# Substitutions in a nanobody against a Bacteroidota acylphosphatase

Target acylphosphatase: MPIAFEITIKGKVQGVFYRASTRDKATELGISGWCMNLDNGDVLIHAEGERVDLNALLLWCKVGPPKAKVDQVLHRETELKNYSGFRIRRA

Starting nanobody, numbered sequentially along the chain: EVQLLESGGGEVQPGGSLRLSCAASGFPVSDGLMSWYRQAPGKQREWVSVIFRDGITVYAESVKGRFTISRDNAKNTLYLQMSSLRAEDTAVYYCTSKKSAPDNEFDKIQYWGQGTLVTVKP

Computed backbone of the complex, before any changes:
């Protein structure tokens, strides 16, 4: 049964292909939702899927793409919105 | 037809090593998301490891540093090298693959092997 996570990525995570890499990994896992850059330098992710797949995504988020420097990954369970596919969102 | 066939399970002493193999047919192992899952007696099936198409590997915390997922594209085979085995690693191990549905790149079909039993003796 799918659930939803809101994930916040802190660190040097903008301008390093973090959002594009997140889209690729989420799509491979079958996770729907979106990611976006926040004005404070964070990346915000809304991710929907099976708990086991979401946990795999969280573990990847701690690593990120090669040029990222991930300081912190925070998550909380949130409301399922039933998105189709995973996309990069602009504010 | 997609098929996944696991082998390499067996009995092993604590601290021992095993290598599981998953022979894939019907698709190249380099094209899909390949994963290992396991199910211990009386427990829910749990994720163990995944290798993404670009070769990035991710592990469940319980196996990190002890297990290594890899693939051999020439043999079309996924591997799980297990070391420093513990009693709690006793489980049936399943090879899985996720692929896009034929008519929709966002919908995924997950394929499962039959499983191979790993028993770590107390």

All structures and outcomes were predicted rather than measured, and real binding may differ.

## The CDR3 contacts

Under the K108V variant, interaction with the target was predicted to be favoured over the starting design. In the binder's CDR3, K108 had hydrogen-bonded to the backbone of target T27 and rested against target G30. Valine kept only the G30 contact, suggesting that a compact side chain there was worth more than a hydrogen bond from a flexible lysine. This variant became the parent.

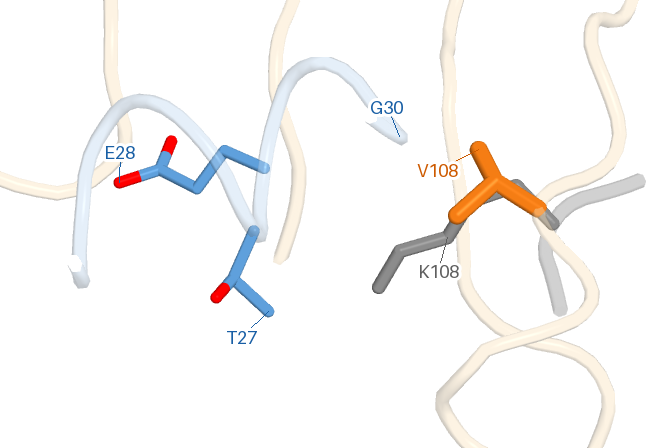
K108V near target T27, E28 and G30, with the old side chain in gray, the new one in orange and target residues in blue. These views use one predicted model apiece and draw its polar contacts as dashes; the text counts only contacts that most of the models share.

Combining K98R with V108K sent predicted affinity far below the parent's. Binder K98, also in CDR3, had formed a salt bridge with target D53 while touching target L29 and hydrogen-bonding to its backbone. The variant could not be placed reliably on the target. Arginine keeps the charge but changes its geometry, although its effect was not separated from the return of lysine at 108.

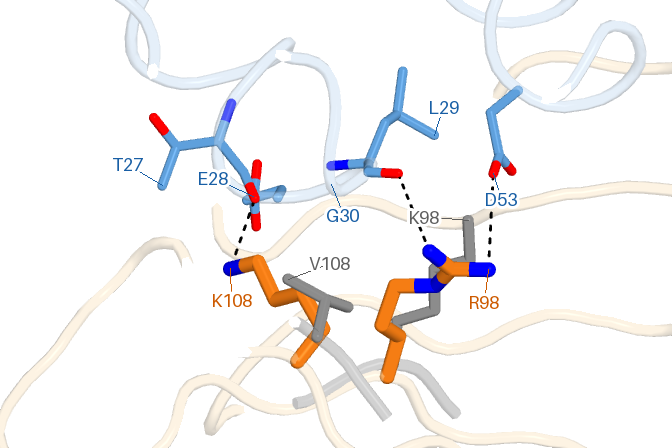
K98R and V108K with target T27 to G30 and D53.

## CDR2 and the target helix around K25 and E28

For R53Y, the prediction was greatly reduced binding. Binder R53 had lain against target E28 and made a backbone hydrogen bond to it, whereas the variant had no dependable binding arrangement. A backbone bond needs no particular side chain, so the large, rigid tyrosine may instead have been hard to accommodate.

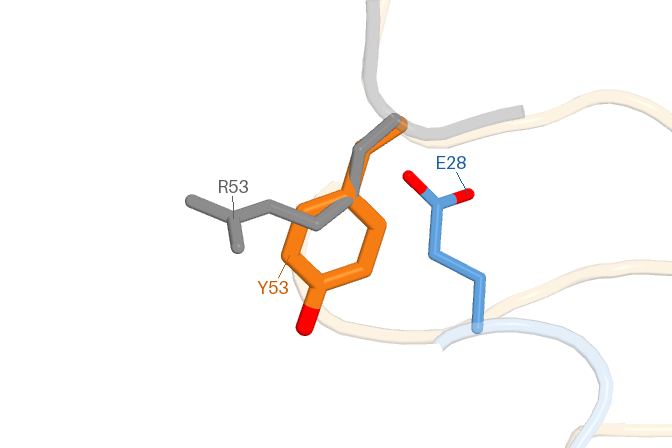
R53Y beside target E28.

In models of the complex, the I56T variant bound far more favourably than the parent and was carried forward. Both residues sat against target K25, so the contacts did not explain the gain. A smaller, polar side chain may suit the surroundings of a charged lysine better than isoleucine does.

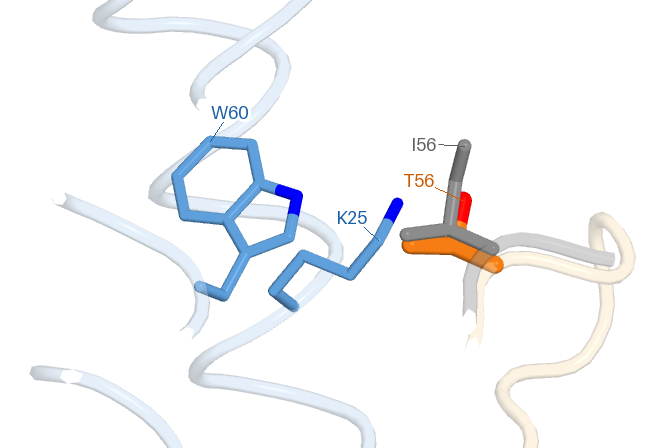
I56T with target K25 and W60.

The predicted outcome of R53H with D54I was a large loss of target engagement. In the parent, binder R53 met target E28 and binder D54 formed a salt bridge with target K25; the variant gave no trustworthy complex. Isoleucine cannot make that salt bridge, a plausible cost, though this pair alone could not assign the loss to either substitution.

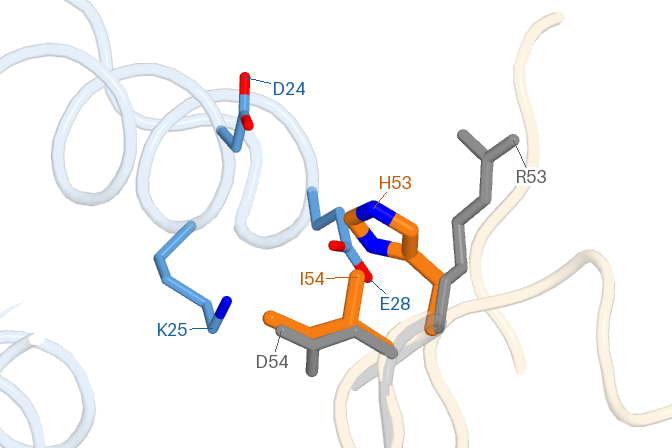
R53H and D54I laid onto the parent's pose, with target D24, K25 and E28.

## Polar positions in CDR3 and CDR2

With N104S, interaction with the target was expected to be essentially unaffected. Neither asparagine nor serine at this CDR3 position made a lasting target contact, consistent with a mild exchange outside the interface. The parent kept N104.

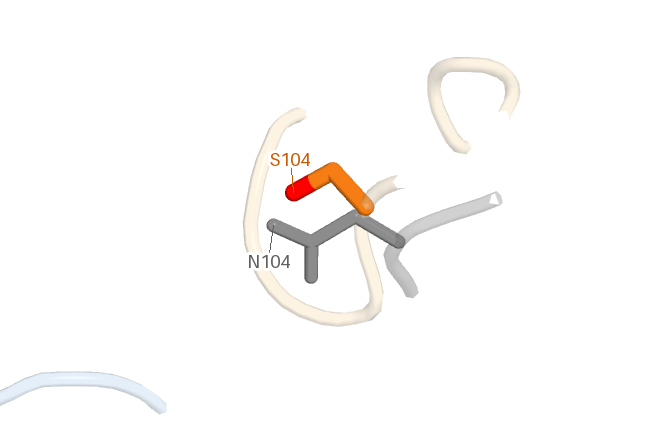
N104S, with no target residue close enough to be drawn.

K98E brought computed affinity sharply down. It reversed the charge of the binder lysine that had paired with target D53 and removed the hydrogen-bond donor to the backbone of target L29. No reliable placement emerged, and repulsion between the glutamate and target D53 may have contributed.

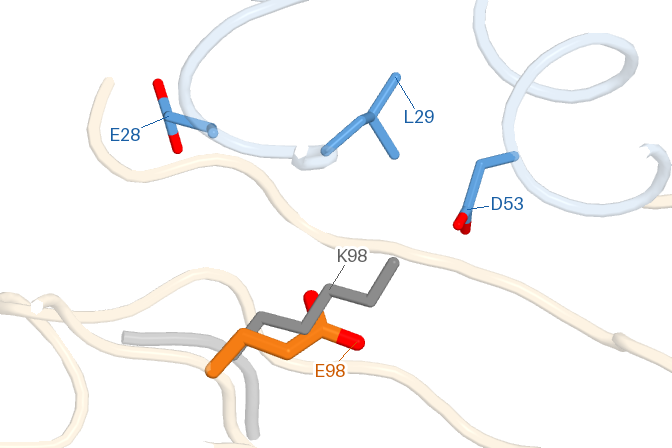
K98E laid onto the parent's pose, with target E28, L29 and D53.

For R53K with D54Y, the predicted result was much weaker binding. The variant's position was too uncertain to show what became of the contacts with target E28 and K25. Lysine preserved the charge at binder position 53, but tyrosine removed the acid at 54. Both CDR2 pairs thus sacrificed the same salt bridge, although neither tested its loss alone.

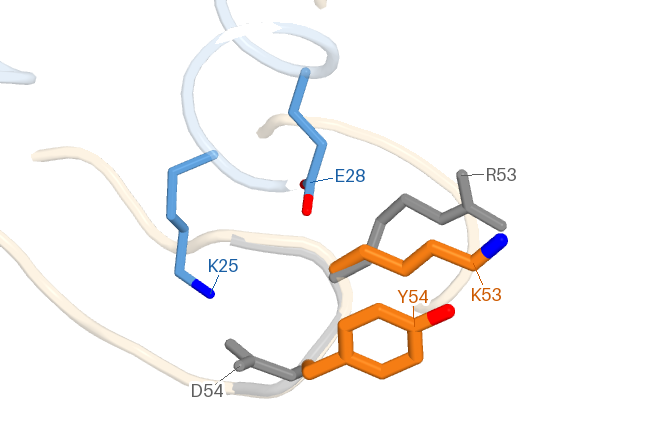
R53K and D54Y laid onto the parent's pose, with target K25 and E28.

## The CDR3 loop and CDR1

In the modelled complex, the variant carrying F106V and V108M bound far less favourably than the parent. Binder F106 had rested on target G85, whereas valine only grazed target S84 and G85. Methionine at 108 maintained the contact with target G30. The shorter reach at 106 offered one explanation, but a cost from the longer methionine could not be excluded.

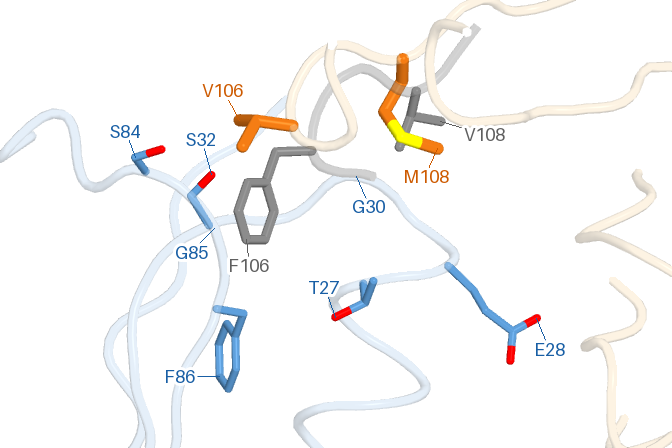
F106V and V108M with nearby target residues, including G30, S84 and G85.

The computed effect of L33F on target engagement was a large loss. In CDR1, phenylalanine touched target E28 and L29 just as leucine had, and binder framework residue Y37 even gained a hydrogen bond to target D53. These contacts did not account for the loss; the ring may have fitted the helix surface less well.

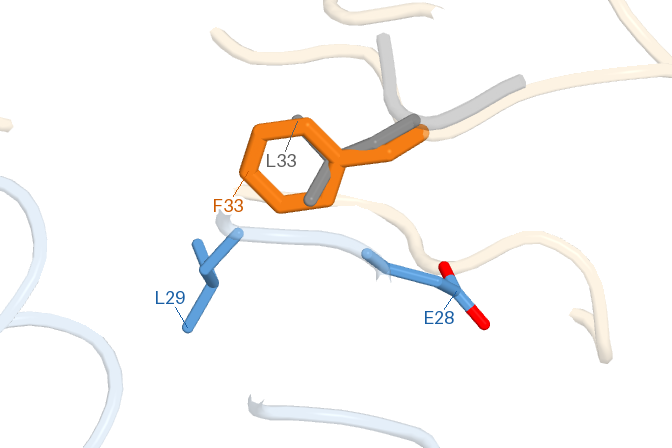
L33F against target E28 and L29.

Under the combined K99L and S100K variant, interaction with the target was predicted to be favoured. Neither CDR3 position held a steady target contact before or after, but binder F106 now lay against target S84 as well as G85. The pair may have acted indirectly by adjusting the loop. Both substitutions entered the parent, with their individual contributions unresolved.

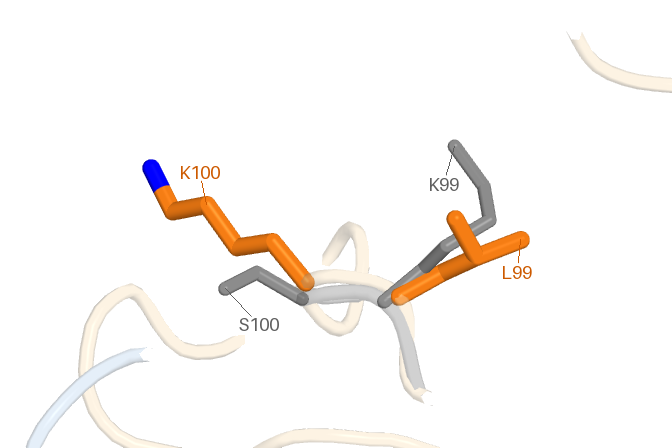
K99L and S100K, with no target residue close enough to be drawn.

## Contacts around target E28, L29 and G30

With K98F, predicted affinity fell far below that of the new parent. Phenylalanine could supply neither the salt bridge to target D53 nor the hydrogen bond to the backbone of target L29, and no well-defined complex resulted. Hydrophobic bulk apparently could not replace the lysine's polar interactions.

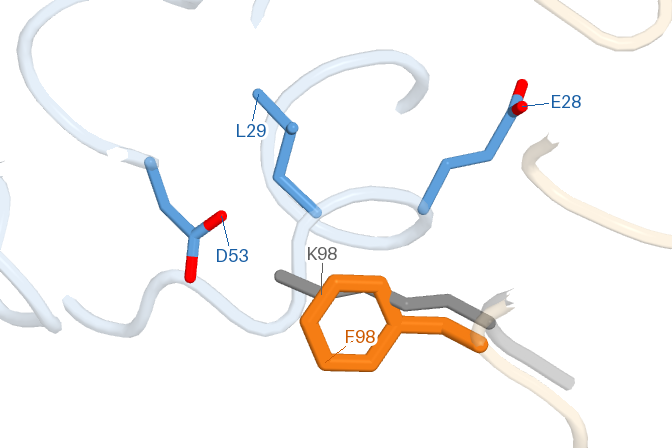
K98F laid onto the parent's pose, with target E28, L29 and D53.

For R53H alone, the prediction was little change in binding, and the parent kept arginine. Histidine preserved both the backbone hydrogen bond and the packing with target E28, so a full positive charge seemed unnecessary. This pointed to D54I as the likelier cause of the earlier paired loss, although the parent had since changed in CDR3.

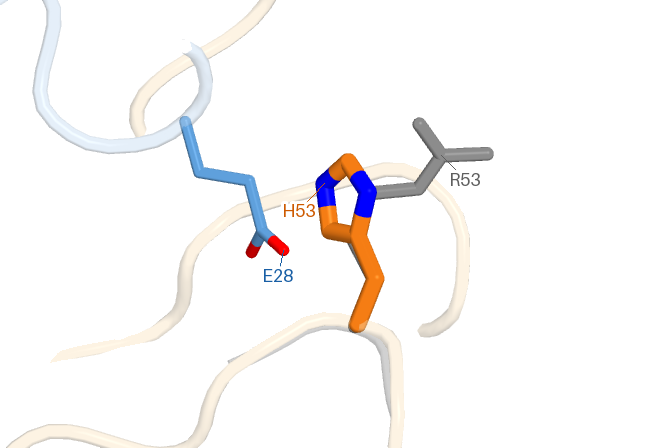
R53H beside target E28.

When modelled with the target, the V108P variant bound about as favourably as the parent. Proline sat against target G30 as valine had, supporting the inference that a compact nonpolar residue sufficed there. Valine was retained.

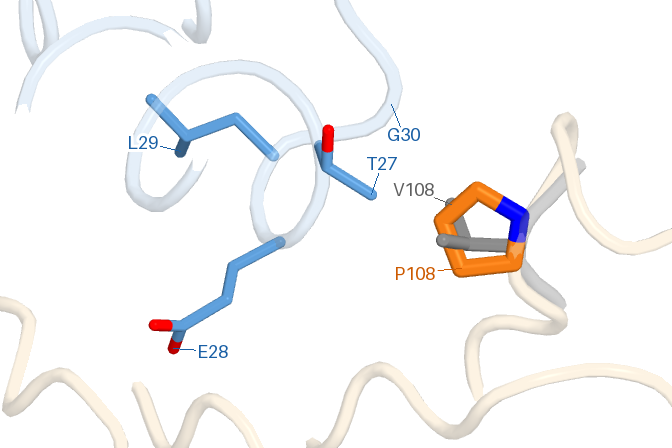
V108P with target T27, E28, L29 and G30.

The expected outcome of L33R for target engagement was a severe loss. Binder L33 had nestled against target E28 and L29, but the arginine variant found no dependable placement despite the acidic residues nearby. Together with L33F, this suggested a site suited to a medium-sized aliphatic side chain.

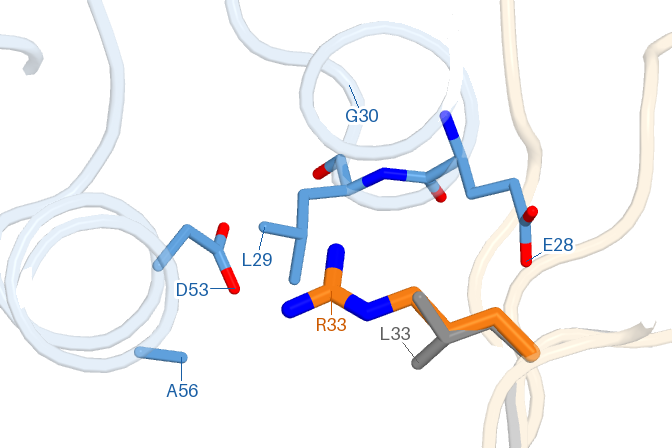
L33R laid onto the parent's pose, with target E28, L29, G30, D53 and A56.

Under the F52D variant, interaction with the target was predicted to be strongly disfavoured. In CDR2, binder F52 had spanned target K25, E28 and L29, whereas the variant's binding arrangement was uncertain. Aspartate probably removed a broad packing surface while bringing a negative charge near target E28.

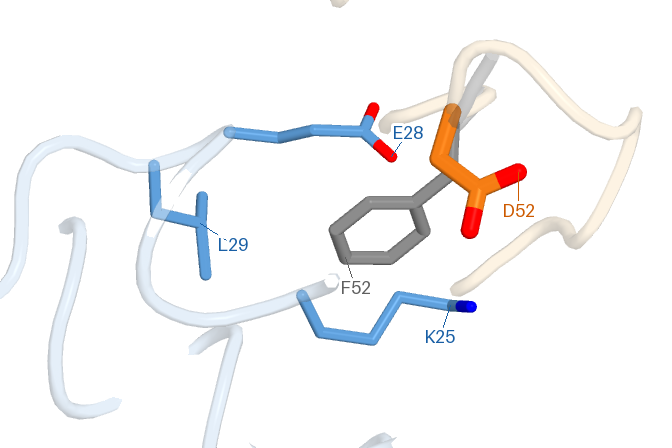
F52D laid onto the parent's pose, with target K25, E28 and L29.

## The complete interface

The best design carried I56T, K99L, S100K and K108V, and was predicted to bind far more favourably than the starting nanobody, with a confidently modelled interface.

Final sequence: EVQLLESGGGEVQPGGSLRLSCAASGFPVSDGLMSWYRQAPGKQREWVSVIFRDGTTVYAESVKGRFTISRDNAKNTLYLQMSSLRAEDTAVYYCTSKLKAPDNEFDVIQYWGQGTLVTVKP

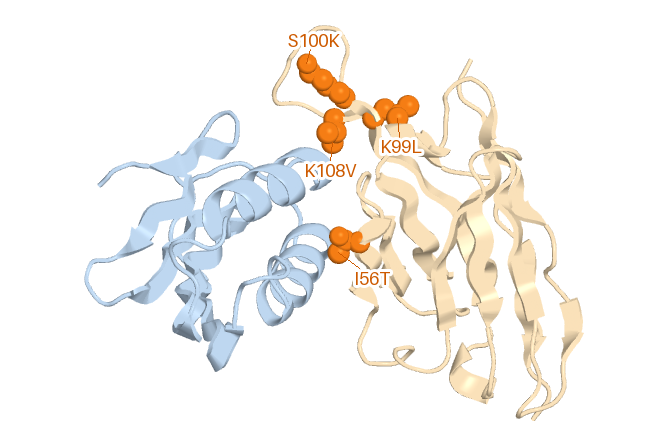
The final complex, with the target in pale blue, the binder in pale orange and side chains that differ from the start as orange spheres.

The predictions favoured a binder that covered the target's helical surface and complemented two of its charges. Lysine at binder position 98 paired with target D53 and bonded to the backbone of target L29. Aspartate at binder position 54 paired with target K25, although its importance was inferred only from double substitutions. Binder L33 and F52 supplied aliphatic and aromatic packing over target E28 and L29. Binder Y37, W47 and V58 together covered target V52, A56, L59 and W60, but were never varied.

Elsewhere on the binder, the predictions favoured a small, polar threonine at 56 beside target K25, compact valine or proline at 108 against target G30, and probably a large ring at 106 to reach target S84 and G85. Binder L99 and K100 helped as a pair, while position 53 accepted arginine or histidine. The models argued against replacing binder K98, placing a larger aromatic or basic residue at 33, an acid at 52 or tyrosine at 53, and, less certainly, against removing the acid at 54 or shortening the side chain at 106.